# A nanobody against an ORC1/DEAH AAA+ ATPase domain

The target is an ORC1/DEAH AAA+ ATPase domain-containing protein from Pseudomonadota.

Target sequence: MMRTKIVPVSNVARLSAASEALLDRAAGMPGMGLIHGDTGLGKTTAVTWLITRNNGVYVRALSTTTPSSLLRTIARELDLDPRPSNVETVEAIVQRLAETGRPLFVDEADYLVNRAALVETLRDIHDLATVPVVLIGMAGIQRKIKARQQLTGRIAQWVEFQPATREDVRLLAQHLAEVEIDDALLGALHEATHGSMRLAVVGLSHIEARAKAKGQKRIGLADWPAGTNFFFGDAPRRPAKAA

Starting nanobody, numbered sequentially rather than by an antibody scheme: DVQLVESGGGLVQAGGSLRLSCAASGFTFFLDNMYWGRQAPGKGREWVSGIIVELLLTAYASSVKGRFTISRDNAKNTLYLQMNNLKPEDTALYYCVKDKGGFPLLPHRFDRYGYWGQGTQVTVSS

In silico complex, binder last:
Amino acid sequence: MMRTKIVPVSNVARLSAASEALLDRAAGMPGMGLIHGDTGLGKTTAVTWLITRNNGVYVRALSTTTPSSLLRTIARELDLDPRPSNVETVEAIVQRLAETGRPLFVDEADYLVNRAALVETLRDIHDLATVPVVLIGMAGIQRKIKARQQLTGRIAQWVEFQPATREDVRLLAQHLAEVEIDDALLGALHEATHGSMRLAVVGLSHIEARAKAKGQKRIGLADWPAGTNFFFGDAPRRPAKAA
Amino acid sequence: DVQLVESGGGLVQAGGSLRLSCAASGFTFFLDNMYWGRQAPGKGREWVSGIIVELLLTAYASSVKGRFTISRDNAKNTLYLQMNNLKPEDTALYYCVKDKGGFPLLPHRFDRYGYWGQGTQVTVSS
């Protein structure tokens, strides 16, 4: 019954829909994607989940990435030895991707998008292997990509991670908390998080702890003292969440 | 301090089932992503399954999808792995893993980015 009761949060729902659209696209349709957004919105975790679900190939760009080093990194993730030339390495990569159908995910794409040679390398891999190629970057990268005609016509799916919605917080409460939390208190929590999913989970933990300390099965805004911080409970900060 | 104590392993015939448990303490169980990992003889550690709290997701390695089910009981601070239709290649030392700040699906990071329990042995005879 596990999956019939779980409704994904809004960013994950949009990401899943985009992924399915890329994977199920008609022959000849563009198969690149862009995932972008600010830190703290769950982008990295959601992308990593997507990679697992689709048996993706993951590489991360660096400020020092060159076409040669990018190709070597991709080849290594595919269990291939690099060839004597970039052309031959691309051919080996393309063959392995085409045979496996594995989508390619390129993180930190902010380092790549202003460098024509890197952009062209990724375009060529997508065109030749016909597997999805997904770029992952920070907020604002979409503007730089729109300036690159080699990519614009190939990116069929553009996913911007958004701040958590009121409904996202309600879903978290429904699935994570044992106590019932009224809408007014959930609204106050959502406002305090400024759209952070992680802070929503932290706040729900503290709300539940207070309800249980008072033996309550339901808690509302009237039960939450004015001025009480949602994110710093009576207990110490979690020691296991380093940095 | 983080403590993770696995149990429920044992010897089972191929096609059989086992349920692993992990008793957790020393952190706020509700808040954290939790995983199961395993290590077969002579092999590196492998991610098996995970719960991703802030996204309301469960995830599975392709080798176990459809056969294994991860779940948690927040009231008991306990993580579970229901393993059905076991195969000899599932033979391994199974570990409960608490997230340390890196999602374990990235192959170069799984071993380094978790707090690991002592493990419970699962042996599947053919």

Every structure and outcome here comes from comparing computed models, and none has been measured.

## CDR2 and the helices it faces

How would you describe the impact of I52G/V53N on binding? Strongly negative, by prediction. In the starting design, the binder's CDR2 sets I52 against target W49, and V53 against target L176 and V201. The variant has no reliably modelled pose. Glycine removes a side chain and loosens the backbone, while asparagine brings a polar amide to a greasy patch, so either replacement could be responsible. The starting design remains the current lead.

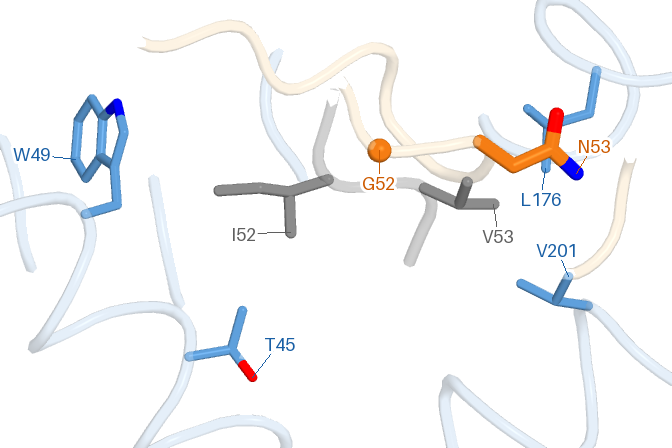
I52G/V53N is laid onto the earlier pose near target T45, W49, L176 and V201, with old side chains in gray, new ones in orange and target residues in blue. In every panel, a dashed line is a polar contact in that particular model; the description keeps to bonds found in a majority of the models.

Does the L31E/L55G variant still hold onto the target as well as before? No, it is predicted to hold on far less well. Binder L31, in CDR1, lies against target V201, V202 and S205, and its backbone hydrogen-bonds to R198. Binder L55, in CDR2, nestles among target V12, T45 and A46. The variant cannot be placed with confidence. A charge beside the valines and a gap where L55 was are both plausible costs, and this trial does not separate them.

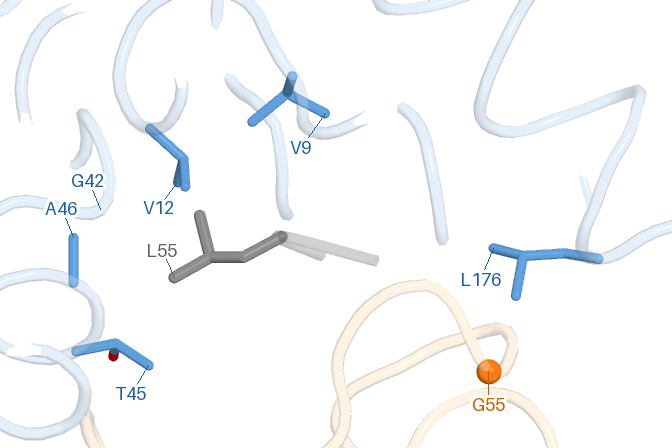
L55G is laid onto the earlier pose, with target V12, T45 and A46 among the residues drawn.

Can E54V/Y115R be regarded as beneficial for engaging the target? No, the pair is predicted to be very detrimental. Binder E54 touches target M197 and forms a salt bridge with R198, which valine cannot do. Binder Y115, in CDR3, has no consistent contact with the target. No dependable pose emerges. The missing acid is the more obvious suspect, although an indirect effect of arginine on CDR3 cannot be excluded.

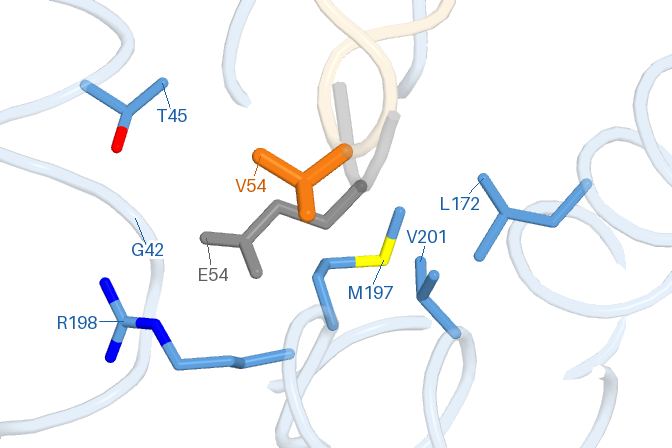
E54V is shown near target T45, M197 and R198.

Does L55E/T58Y make the binder bind the target better? No, predicted binding is much worse. Glutamate brings a charge to the largely nonpolar spot that binder L55 fills beside target V12 and A46. Tyrosine adds a large ring where binder T58 only grazes target W49. The model settles on no trustworthy pose, so burial of the charge and crowding by the ring both remain possible causes.

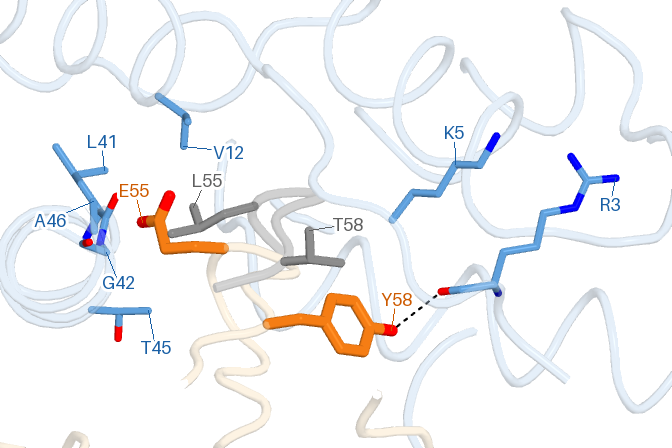
L55E/T58Y is shown with target residues including V12, T45 and A46.

Should L55I be considered a gain-of-binding variant? No, it is predicted to lose a great deal of binding. Even this conservative replacement leaves the binder without a credible pose. Isoleucine is as large and as greasy as leucine, but branches closer to the backbone. That suggests shape matters where this residue meets target V12, T45 and A46, at least with the rest of CDR2 as it stands.

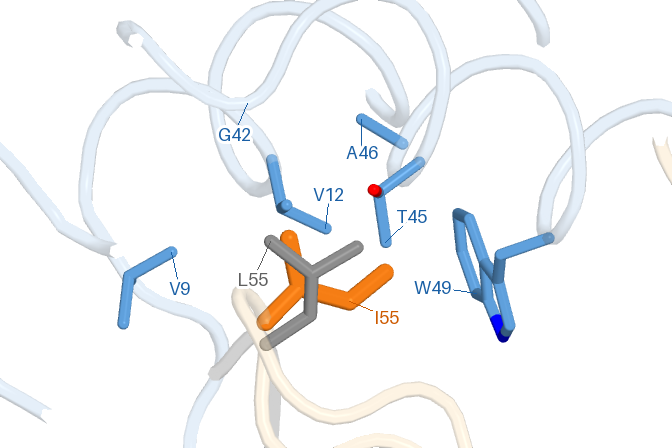
L55I is shown beside target V12, T45, A46 and W49.

After E54Q, how well does this binder bind? Less well than before, the prediction says. Binder Q54 still leans on target M197, but the salt bridge to R198 is gone. Glutamine keeps nearly the shape of glutamate without its charge, so the charge appears to be useful here. The starting design is still the current lead.

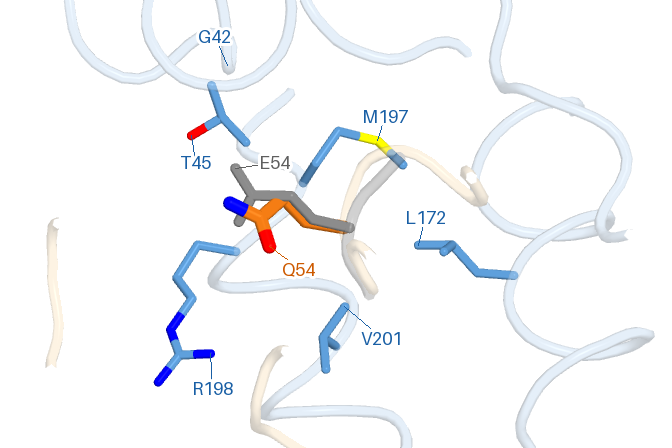
E54Q is shown near target M197 and R198.

How would you describe the impact of I52Y/L55I on binding? Positive, according to the prediction, and the variant becomes the current lead. Binder Y52 keeps the contact with target W49 and also reaches T45. Binder I55 retains target V12, T45 and A46 and adds W49. The pose shifts: binder D32 gains a salt bridge with target R198, binder T58 gains a backbone hydrogen bond to target W49, and binder L56 leaves target V9.

Since L55I alone fares so badly, tyrosine at 52 is what makes the difference in the presence of I55. Its broad ring may settle the loop into a position that suits isoleucine. Whether it would help beside the original leucine is untested.

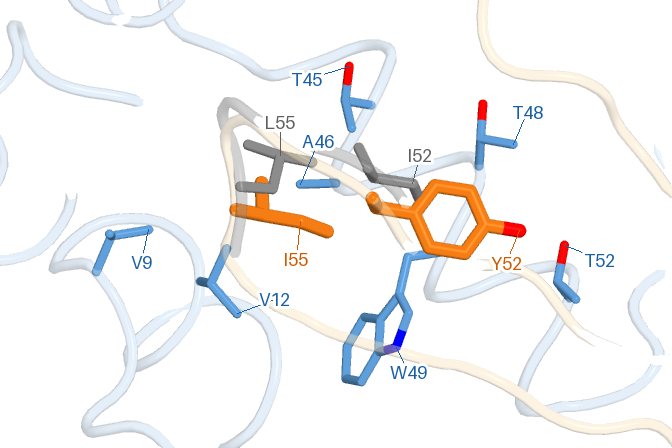
I52Y/L55I is shown with target V12, T45, A46 and W49.

## CDR2 and CDR3 around target T48

Does the L57F/F103L variant hold onto the target as well as the current lead? No, its predicted hold is far weaker. In CDR2, F57 keeps the contact that L57 has with target W49 and adds I6 and T48. In CDR3, L103 meets target R60, whereas F103 has no regular partner. However, binder Y52 trades target T45 and W49 for T48, and the binder's framework residue W47 loses target T52. The larger ring at 57 may displace Y52, though the two replacements are not tested apart. New contacts need not repay the loss of established ones.

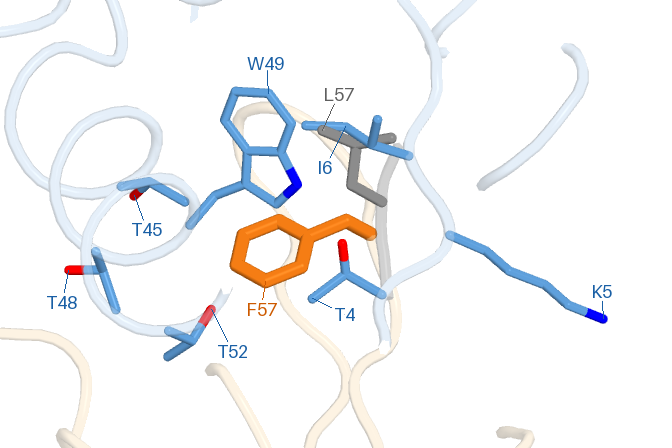
L57F is shown near target I6, T48 and W49.

Can L105I be regarded as beneficial for engaging the target? Yes, it is predicted to be beneficial, and it is carried into the current lead. This CDR3 residue only brushes target T48, as either leucine or isoleucine, so its own contacts do not explain the gain. Elsewhere, binder G101 gains a backbone hydrogen bond to target R198, and binder D73 no longer sits close to the like-charged target E178. The branched side chain may act indirectly, by adjusting how the loop sits.

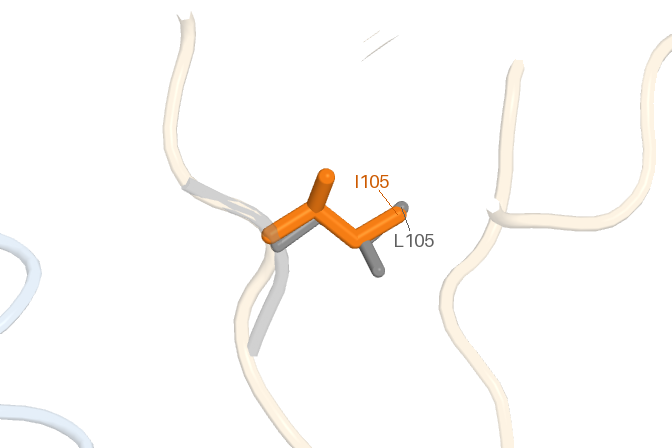
L105I is shown with no target residue close enough to be drawn.

## The three loops, from target S205 to Y58

Does F30R make the binder bind the target better? No, it is predicted to bind worse. Binder F30, in CDR1, covers target L176, V201, L204 and S205. Arginine keeps only S205 of these and forms a salt bridge with E208. Binder A75 gains a backbone hydrogen bond to target E178, but binder D73 again comes close to that acid. The new polar contacts seem not to offset the renewed repulsion and the cost of a charge beside a nonpolar patch.

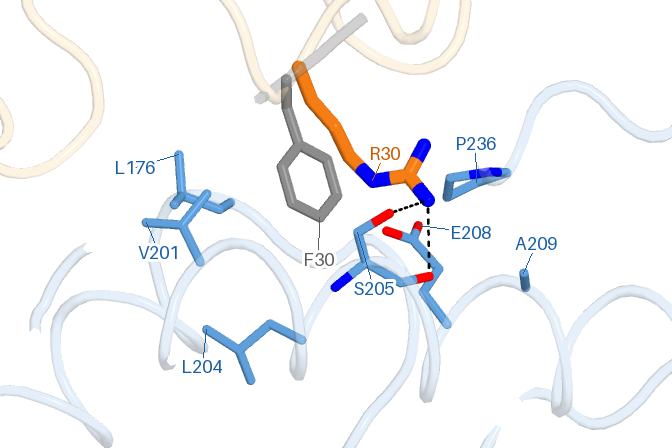
F30R is shown with target L176, V201, L204, S205 and E208.

Should I55V/L106I be considered a gain-of-binding variant? No, the predicted loss is large. In the current lead, binder I55 touches target V9, V12, T45, A46 and W49, while binder L106, in CDR3, rests against target T48, I51 and Y58. The variant yields no convincing pose. Valine may underfill the first site, or isoleucine may have the wrong shape for the second. Both replacements preserve hydrophobicity, which by itself appears insufficient.

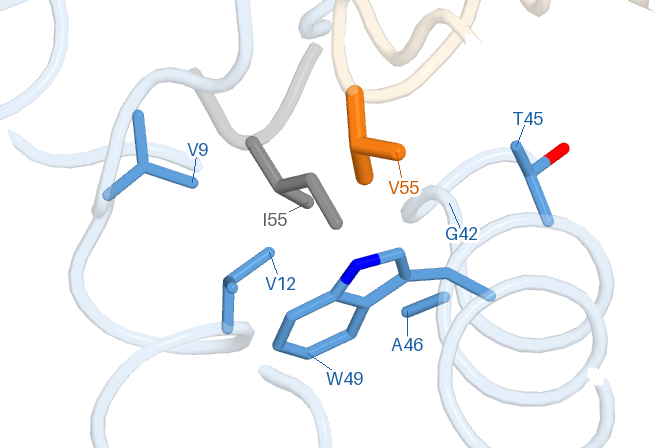
I55V is shown among target V9, V12, T45, A46 and W49.

After F30L, how well does this binder bind? About as well as before, by prediction, so the current lead keeps F30. Binder L30 maintains contact with target L176 and S205 but gives up V201 and L204. The full reach of the ring thus seems dispensable when a smaller nonpolar side chain takes its place.

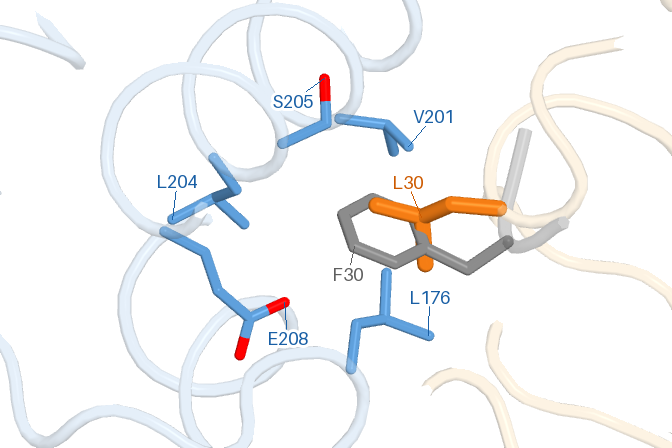
F30L is shown with target L176, V201, L204 and S205.

How would you describe the impact of L31Q/E54D on binding? Sharply negative, in the prediction. Binder L31 still lies against target V201, V202 and S205, with its backbone bonded to R198. Binder E54 now hydrogen-bonds to target T45 and rests against R198. The variant's placement is too uncertain to read contacts from. Aspartate keeps the charge but may fall short of T45, and glutamine is a polar neighbor for the valines. Neither can be blamed alone.

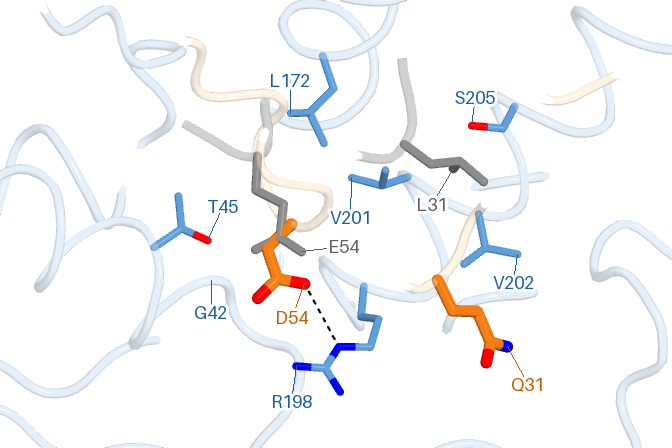
L31Q/E54D is shown near target T45, R198, V201, V202 and S205.

Does the V53I variant still hold onto the target as well as before? Yes, it is predicted to hold about as well. Binder I53 meets target L176 and V201 just as valine does. There is apparently room for the extra carbon, but it finds no new partner, and V53 stays in the current lead.

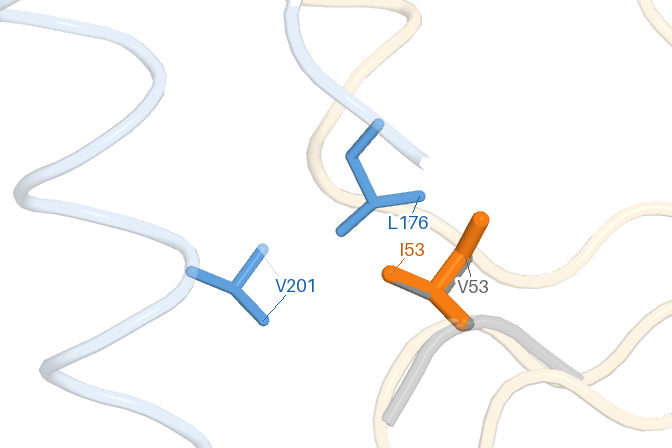
V53I is shown beside target L176 and V201.

Can F30I/H108K be regarded as beneficial for engaging the target? Yes, the pair is predicted to help, and it joins the current lead. Binder I30 touches only target S205, giving up L176, V201 and L204. In CDR3, H108 has no lasting contact in the previous lead, whereas K108 lies along target E77 and forms a salt bridge with D79. Binder A75 also gains contact with target E178. A long, positively charged side chain suits the acidic E77 and D79, making lysine the likelier source of the gain, though no variant isolates it.

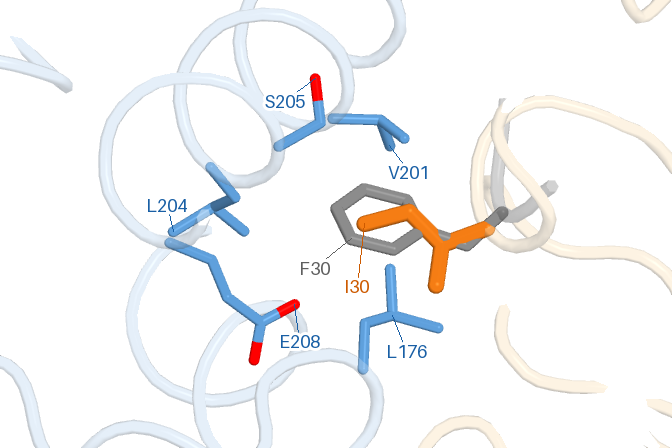
F30I is shown with target L176, V201, L204, S205 and E208.

## What this target wants from a binder

The best design overall carries F30I/I52Y/L55I/L105I/H108K. Its modelled interface is confident, and it is predicted to bind far better than the starting nanobody.

Final sequence: DVQLVESGGGLVQAGGSLRLSCAASGFTFILDNMYWGRQAPGKGREWVSGIYVEILLTAYASSVKGRFTISRDNAKNTLYLQMNNLKPEDTALYYCVKDKGGFPILPKRFDRYGYWGQGTQVTVSS

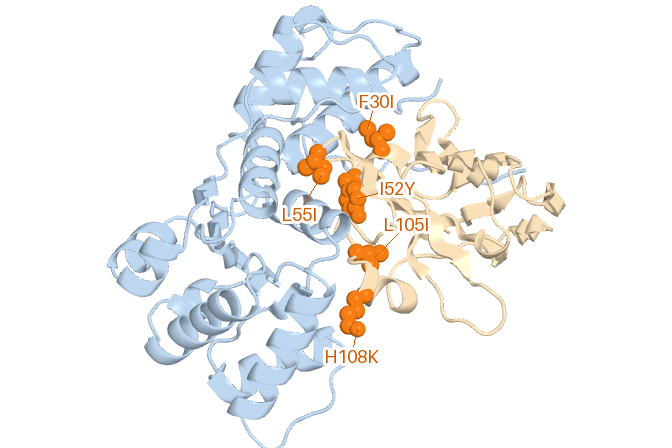
The whole final complex is shown with the target in pale blue, the binder in pale orange and the side chains that differ from the start as orange spheres.

The predictions favor a closely fitted, mostly hydrophobic CDR2. Binder Y52 and I55 work as a pair against the target helix bearing T45 and W49, with L57 alongside. Valine or isoleucine at binder position 53 suits target L176 and V201, and binder L56, never varied, meets target L171, L172, H175 and L176. Glutamate is preferred at binder position 54, between target T45 and R198.

In CDR1, the models favor keeping L31 against target V201 and V202, while position 30 accepts several nonpolar side chains. In CDR3, they favor isoleucine at 105, the original L106 against target T48, I51 and Y58, and probably lysine at 108, which joins binder R109 in facing the acidic patch of target E77 and D79.

The predictions argue against arginine at binder position 30, removing the charge at 54, and using I55 without Y52. On the weaker evidence of paired replacements, they also discourage polar residues at 31 and 53, glycine at 52, small or charged residues at 55, and a bulky ring at 57.